# Side-chain replacements in a minibinder against the flagellar protein FliS

The starting design was a 70-residue minibinder, modelled with its third and fourth helices lying against a largely helical surface of FliS from Alphaproteobacteria.

Target sequence: MFSDLLKIVVDGGYAVRAYEDCARRARSRIPSEPQNAAALLLISYAAQRFVDAYDDQPLPVDEANDELTRFSSMLGTLDESLASGDPEKELSGLNSVAARIFEAVNA

Starting binder sequence: DEFVRRLRRLAERFEDDPRAAAALRRLADRVEREGTDGYDFDREAIRAPTNMSLEVAKEFAFEVARELDQ

The predicted pose of the binder on its target:
């Protein structure tokens, strides 16, 4: 469901521009996929936080790998939650990822 | 502004979820004062759905994305 968004980042490496492209792509899907809108918005925000943290900054390989791992994990959570078909599980997954986005900033 | 009006219309549309309607109105009031630039709006936009049912959260995300795509 969201593997193409992860692929944008993986194919672009750990580059800030790849996360920027991913965020833009996630937002661009929302008009045609209203059922996924909340997940897509969270994905966009997760990617944008990486962009904001490393814009005009050196990007160490170890940090880039850690951020990709976190990003991949968040997308996996959203994919599983939305695929469940259970509205309570979907909402739980959305709230879990939102909390993780905030925690990453404060680390 | 047009975004502020959309948020307030969404709050009216979902009055039967009063926590969501209140969250939407608080966000609309904040946007009217401060606009949508910066981390403070993003933080509020991410947190607002925690007060919403899934249906409202999806409609809210649609409106936020539409505004950010401007």
């Amino acid at each position: 469901m969201f593997s193409d968004l992860l692929k944008i980042v993986v194919d672009g490496g750990y580059a800030v521009r790849a996360y920027e492209d991913c965020a833009r792509r996630a937002r661009s899907r929302i008009p045609s996929e209203p059922q996924n809108a909340a997940a897509l918005l969270l994905i966009s925000y997760a990617a944008q936080r990486f962009v904001d943290a490393y814009d005009d900054q050196p990007l160490p390989v170890d940090e880039a790998n850690d951020e990709l791992t976190r990003f991949s994990s968040m997308l996996g959570t959203l994919d599983e939650s939305l695929a469940s078909g259970d509205p309570e599980k979907e909402l739980s997954g959305l709230n879990s990822v939102a909390a993780r986005i905030f925690e990453a900033v404060n680390a | 502004d047009e975004f502020v009006r959309r948020l307030r219309r969404l709050a009216e549309r979902f009055e039967d979820d009063p926590r969501a309607a209140a969250a939407l109105r608080r966000l609309a009031d904040r946007v009217e004062r401060e606009g949508t630039d910066g981390y403070d709006f993003d933080r509020e936009a991410i947190r607002a759905p925690t007060n919403m049912s899934l249906e409202v959260a999806k409609e809210f995300a649609f409106e936020v994305a539409r505004e950010l795509d401007q």

On the binder's third helix, Asp42, Ala45 and Ile46 gathered around target Tyr45. Ile46 also reached target Ala98 and, together with binder Arg43, target Phe102. On the fourth helix, Ala61, Phe62, Val64 and Ala65 covered a nonpolar patch formed by target Ile30, Pro31, Ala37, Ala38 and Leu41. Binder Leu54 rested against target Pro87 and Glu90, while binder Lys58 formed a salt bridge with that glutamate and a hydrogen bond to the backbone of target Gln35.

All structures and binding effects described here were computed, and none was tested experimentally. Each variant was made from, and compared with, the best design up to that point, termed the parent.

## I46A/F62R

The I46A/F62R variant came out behind in the prediction. It shortened the binder's contact with target Tyr45, Ala98 and Phe102 and put a charge where phenylalanine had met target Ile30 and Pro31. Either might have cost nonpolar packing, but the resulting pose was unreliable.

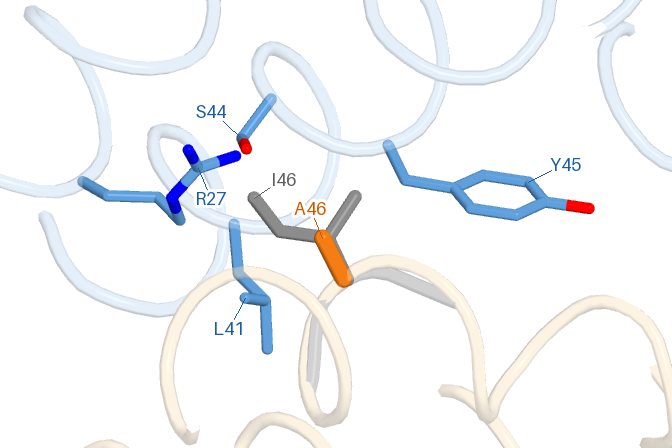
I46A, with the parent overlaid on the new pose, showing the old side chain in gray, the new in orange, and target Arg27, Leu41, Ser44 and Tyr45 in blue. Only one of the repeated predictions is pictured each time, with dashes for its possible hydrogen bonds; some don't hold up in repeat predictions, and the text doesn't count them.

## A65I

Predicted binding was weaker with A65I. Binder Ala65 had sat against target Ile30, where a branched side chain may have been too bulky, although the variant could not be placed with confidence.

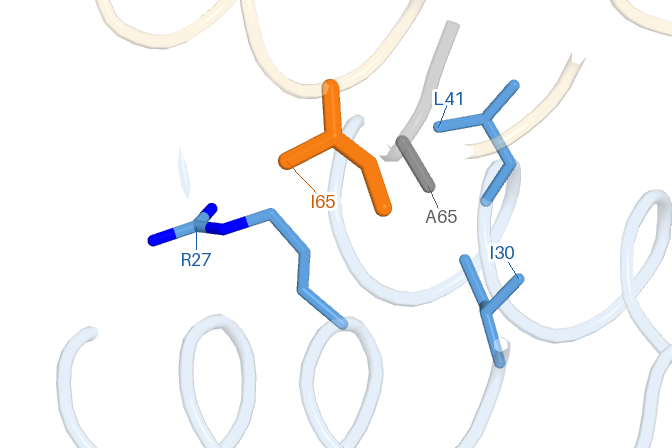
A65I with target Arg27, Ile30 and Leu41.

## A57G

A57G was predicted to be damaging. Binder Ala57 had only grazed target Ala38, and no dependable pose emerged. Glycine's flexibility may have destabilized the fourth helix.

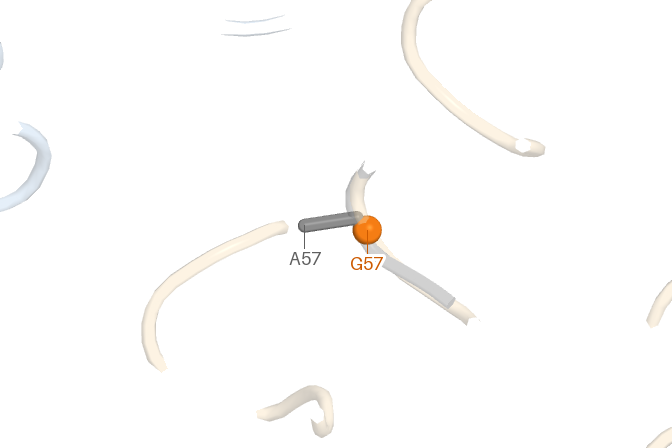
A57G, with no target residue near enough to be drawn.

## Y39P/L54P

Y39P/L54P fell behind the parent in the prediction. Binder Tyr39, in a loop, had contacted target Arg49, and binder Leu54 had met target Pro87 and Glu90. Prolines removed both side chains and restricted the backbone, but the uncertain pose left the cause open.

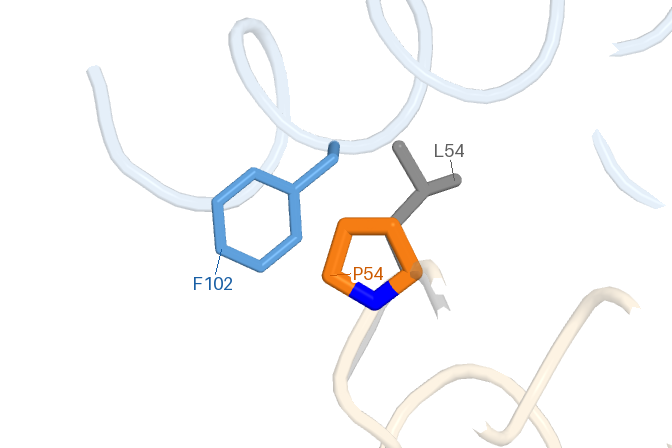
L54P and target Phe102, with the parent overlaid on the new pose.

## R43P/K58R

R43P/K58R weakened predicted binding. Proline may have disturbed the third helix where Arg43 had met target Phe102, or arginine may have failed to reproduce the lysine's bonds to target Gln35 and Glu90. The model was too uncertain to tell.

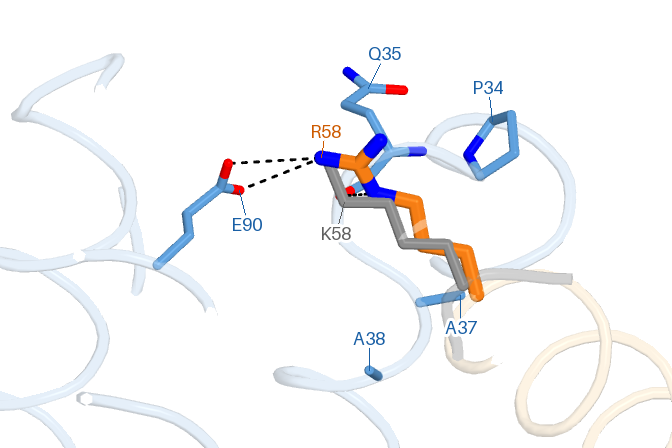
K58R with target Pro34, Gln35 and Glu90.

## A61V

The A61V replacement was predicted to be damaging. Binder Ala61 had nestled among target Ala37, Ala38 and Leu41, suggesting little room for two extra methyl groups, though no reliable pose confirmed this.

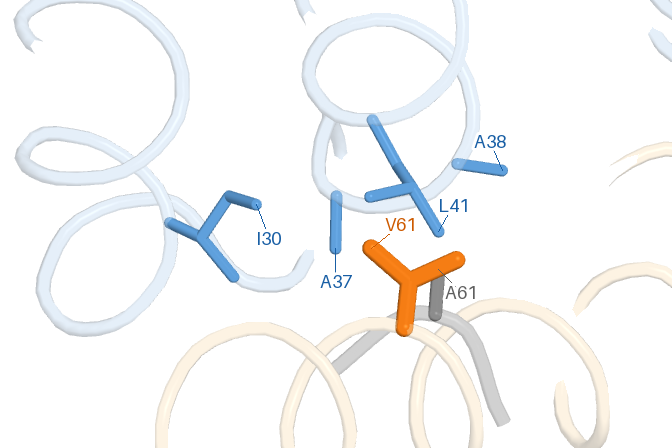
A61V with target Ile30, Ala37, Ala38 and Leu41.

## R43W/M52L

R43W/M52L came out behind in the prediction, so the starting design remained the parent. Binder Arg43 had lain against target Phe102, and binder Met52 had brushed target Leu91. Without a trustworthy new pose, the contacts offered no explanation.

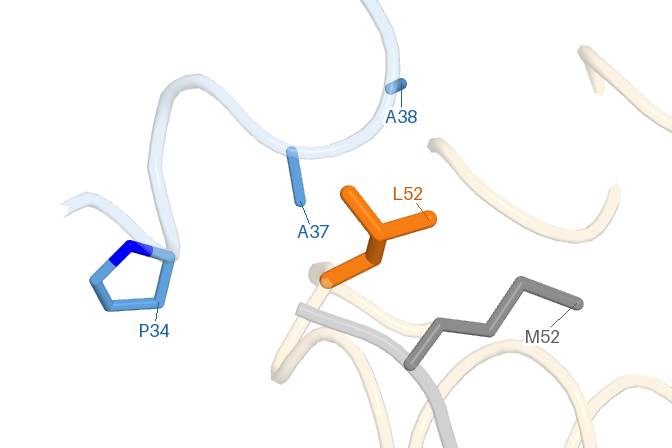
M52L and target Pro34, Ala37 and Ala38, with the parent overlaid on the new pose.

## A45V

A45V was predicted to be advantageous and was carried forward. Like the alanine, binder Val45 contacted target Tyr45, and it probably presented more nonpolar surface to the aromatic ring.

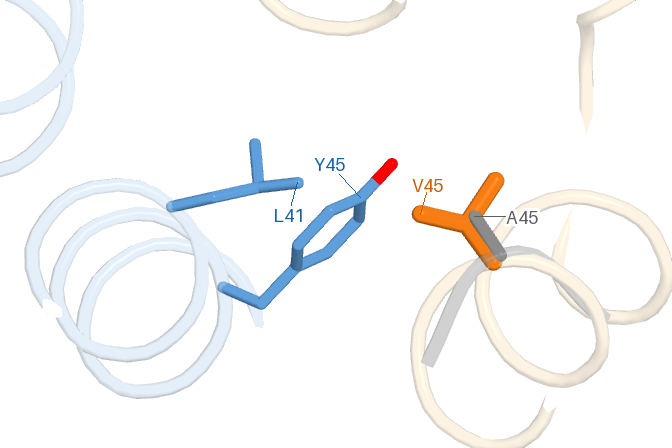
A45V with target Leu41 and Tyr45.

## P49M

Predicted binding was much stronger with P49M, which joined A45V in the parent. Binder Pro49 had made only marginal contact with target Leu91 and Asn95, whereas methionine reached target Leu41 and Leu42. Its flexible, nonpolar chain plausibly suited these leucines, and removing proline may also have relaxed the helix. Elsewhere, binder Ile46 gained target Ile101 and binder Asp69 formed a salt bridge with target Arg27, while binder Leu68 left target Tyr45.

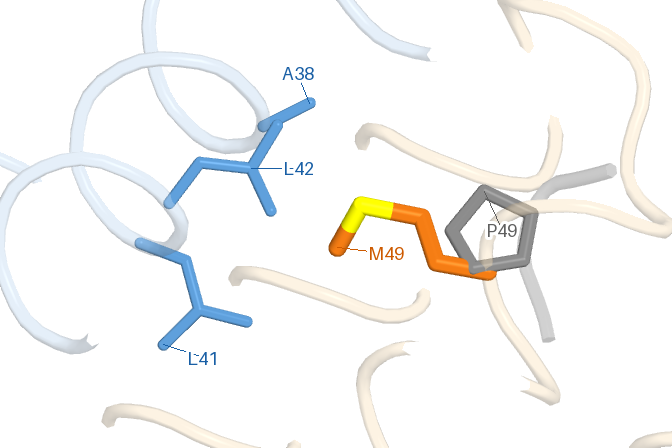
P49M with target Ala38, Leu41 and Leu42.

## A65I on the A45V/P49M parent

On this parent, A65I again came out behind in the prediction. Isoleucine kept the contact with target Ile30 and added target Arg27 and Leu41. However, binder Ile46, Met49 and Ala61 lost target Ile101, Leu41 and Ala38, respectively. The added bulk apparently made local contacts at the expense of the wider fit.

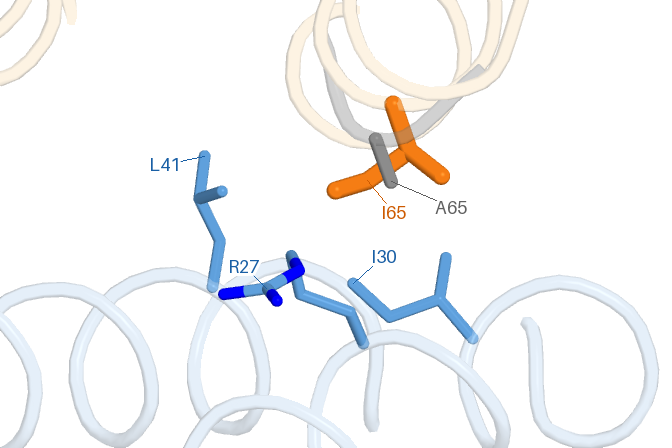
A65I beside target Arg27, Ile30 and Leu41.

## I46W/T50W

I46W/T50W was predicted to be severely damaging. Binder Trp46 met target Ala98 and Phe102 but gave up target Tyr45 and Ile101, while binder Trp50, like the threonine, only skimmed target Asn95. Binder Met49 also lost both target leucines, suggesting that one or both large rings held the helix away.

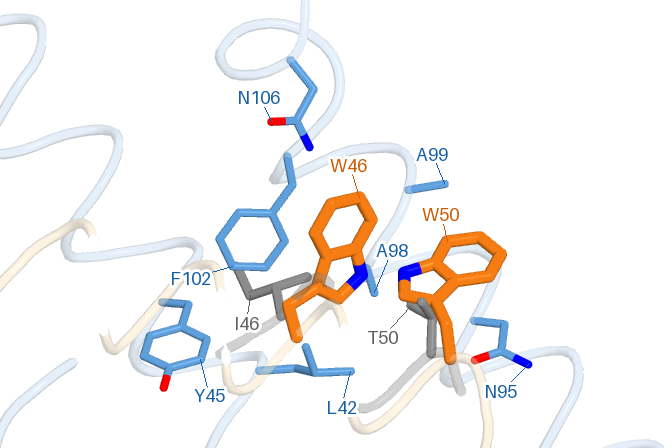
I46W/T50W with target Tyr45, Asn95, Ala98 and Phe102.

## I46V/F62Q

I46V/F62Q came out ahead in the prediction and became the parent. Binder Val46 retained target Tyr45 and Ala98 and exchanged target Ile101 for Leu42 and Phe102. Binder Gln62 met target Pro34 instead of Ile30 and Pro31. Binder Met49 shifted from target Leu41 to Ala38, and the salt bridge to target Arg27 disappeared. The smaller valine may have seated the third helix better, but neither replacement was examined alone.

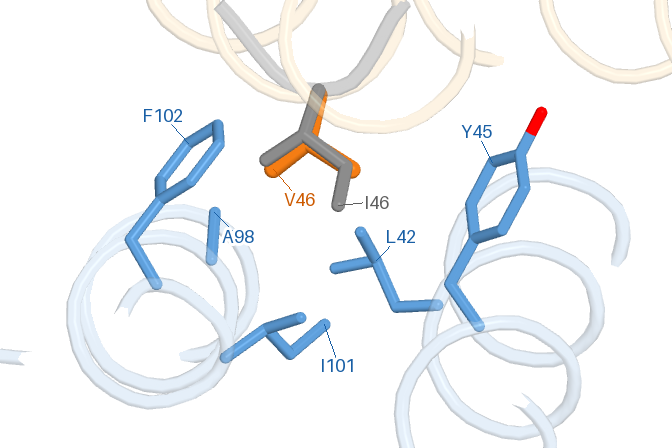
I46V with target Leu42, Tyr45, Ala98, Ile101 and Phe102.

## A57L

A57L was predicted to be tolerated, with no clear gain, and was not kept. Alanine had grazed target Ala38, and leucine added only glancing contacts with target Leu91 and Leu94. Neighbouring binder residues gained packing, but binder Lys58 lost its bonds to target Gln35 and Glu90, so the changes may have cancelled.

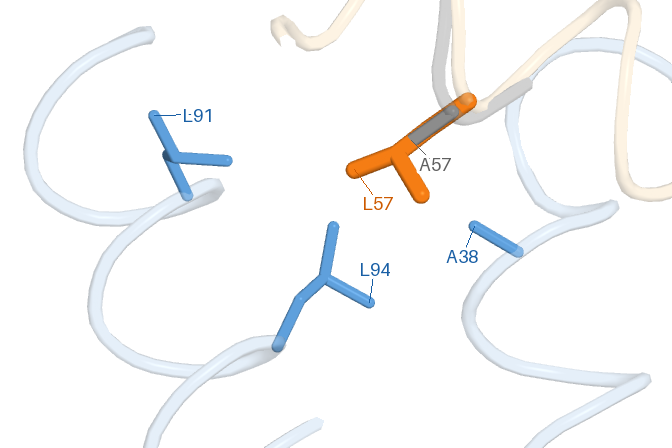
A57L with target Ala38, Leu91 and Leu94.

## D42Q

Predicted binding was essentially unchanged by D42Q, and the parent was retained. Glutamine preserved the contact with target Tyr45 and removed a negative charge near target Asp52, which suggested that this repulsion had cost little.

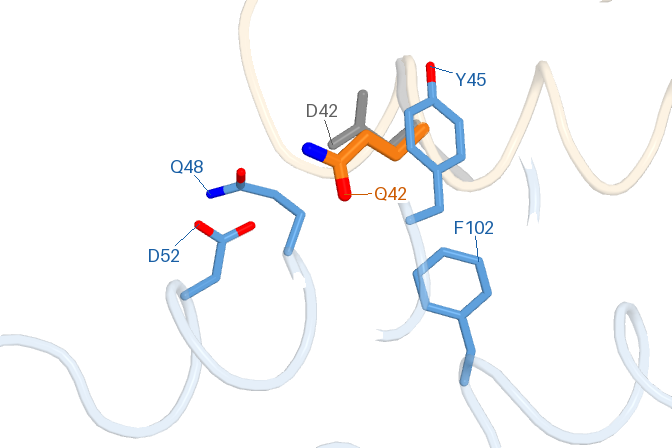
D42Q with target Tyr45, Gln48, Asp52 and Phe102.

## T50S/L54S

T50S/L54S fell far behind in the prediction. Binder position 50 touched the target only lightly before and after, whereas binder Ser54 scarcely reached target Pro87 and Glu90, which leucine had covered. Binder Lys58 also lost its hydrogen bond, and binder Val46 lost target Leu42. Removing the leucine seemed the likelier cause, although it was not isolated.

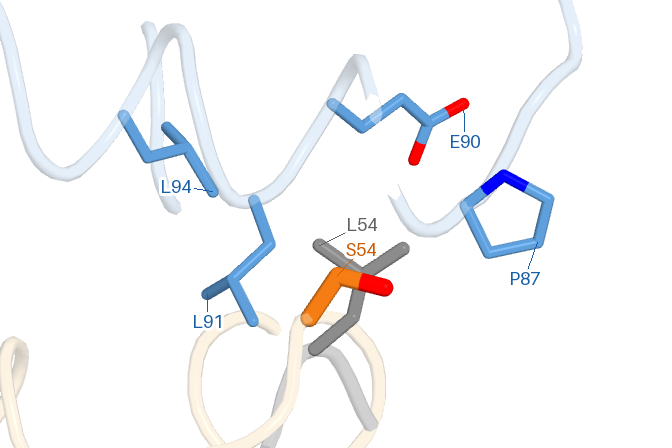
L54S with target Pro87, Glu90, Leu91 and Leu94.

## V46A

V46A gave weaker predicted binding. Of the valine's target partners, Leu42, Tyr45, Ala98 and Phe102, alanine kept only the last. A methyl group was probably too small for this site, and a new salt bridge between binder Asp40 and target Arg49 did not compensate.

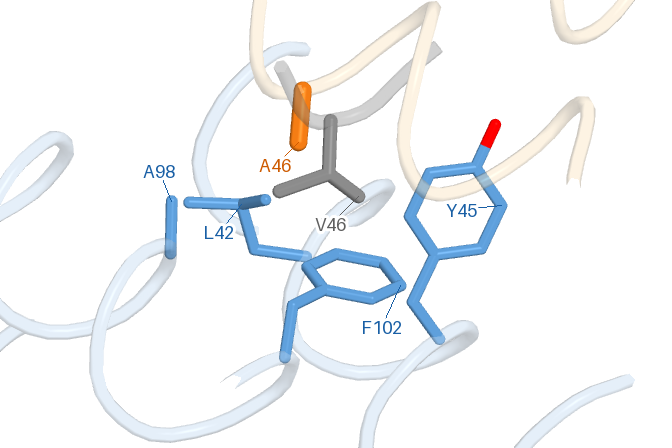
V46A with target Leu42, Tyr45, Ala98 and Phe102.

## M49F

M49F was predicted to be damaging. Phenylalanine kept the methionine's contacts with target Ala38 and Leu42 and added target Leu41, so the contacts did not explain the result. A rigid ring may have fitted less comfortably than a flexible chain.

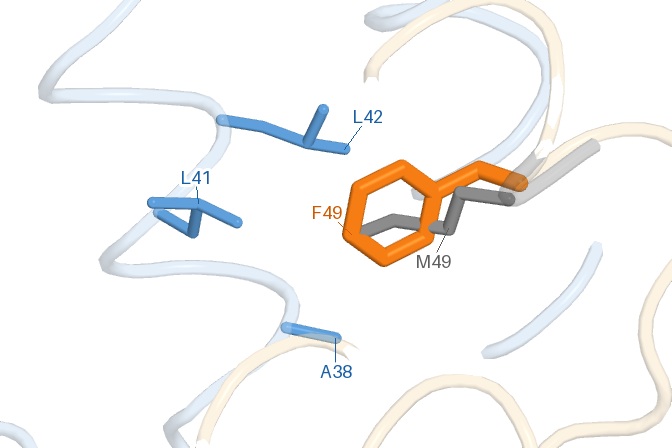
M49F with target Ala38, Leu41 and Leu42.

## M52L/L54R

With M52L/L54R, predicted binding was weaker. Binder position 52 still only brushed target Leu91. Binder Arg54 kept the leucine's partners and added a salt bridge to target Glu90, but binder Lys58 lost its hydrogen bond to target Gln35 and binder Met49 lost target Ala38. These losses may have outweighed the new charge pair.

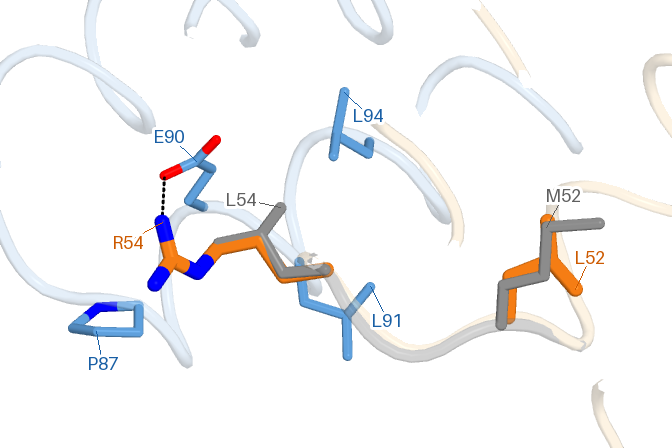
M52L/L54R with target Pro87, Glu90, Leu91 and Leu94.

## D42Y

D42Y came out far behind in the prediction. Tyrosine kept target Tyr45, added target Gln48 and removed the charge near target Asp52. Binder Gln62 gained target Ile30 while binder Met49 lost target Ala38, hinting at a shifted fit, but the contacts did not account for so large a decline.

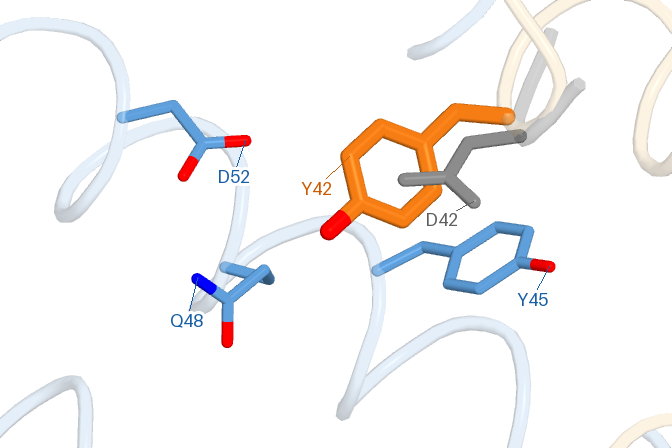
D42Y with target Tyr45, Gln48 and Asp52.

## A45V/I46V/P49M/F62Q and the preferences of FliS

The best design overall carried A45V/I46V/P49M/F62Q. Its interface was modelled with confidence, and its predicted binding was much stronger than that of the starting design.

Final binder sequence: DEFVRRLRRLAERFEDDPRAAAALRRLADRVEREGTDGYDFDREVVRAMTNMSLEVAKEFAQEVARELDQ

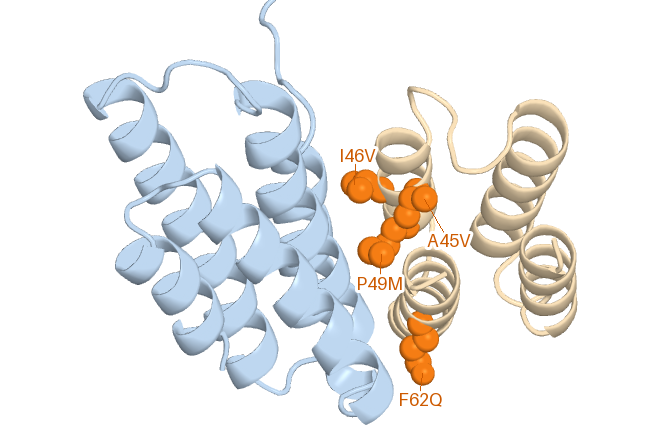
The final complex, with the target in pale blue, the binder in pale orange and the side chains changed by A45V/I46V/P49M/F62Q as orange spheres.

On the binder's third helix, the predictions favored moderately sized nonpolar side chains: valine at position 45 against target Tyr45, valine at 46 among target Leu42, Tyr45, Ala98 and Phe102, and flexible methionine at 49 against target Ala38 and Leu42. Binder position 42 accepted aspartate or glutamine.

On the fourth helix, they favored retaining leucine at 54 against target Pro87 and Glu90, and lysine at 58 bridging target Gln35 and Glu90, with glutamine at 62 beside target Pro34. These three positions were changed only in paired replacements, so their individual importance was less certain. Binder positions 61 and 65 fared better with alanine than with the branched residues tried.

The predictions argued against aromatic rings at binder positions 42 and 49, alanine at 46 and glycine at 57. Paired variants also cautioned against tryptophans in the third helix, new prolines, and serine or arginine at 54. Overall, the modelled FliS surface favored side chains sized to keep both helices seated, and an added contact seldom helped when it displaced those already present.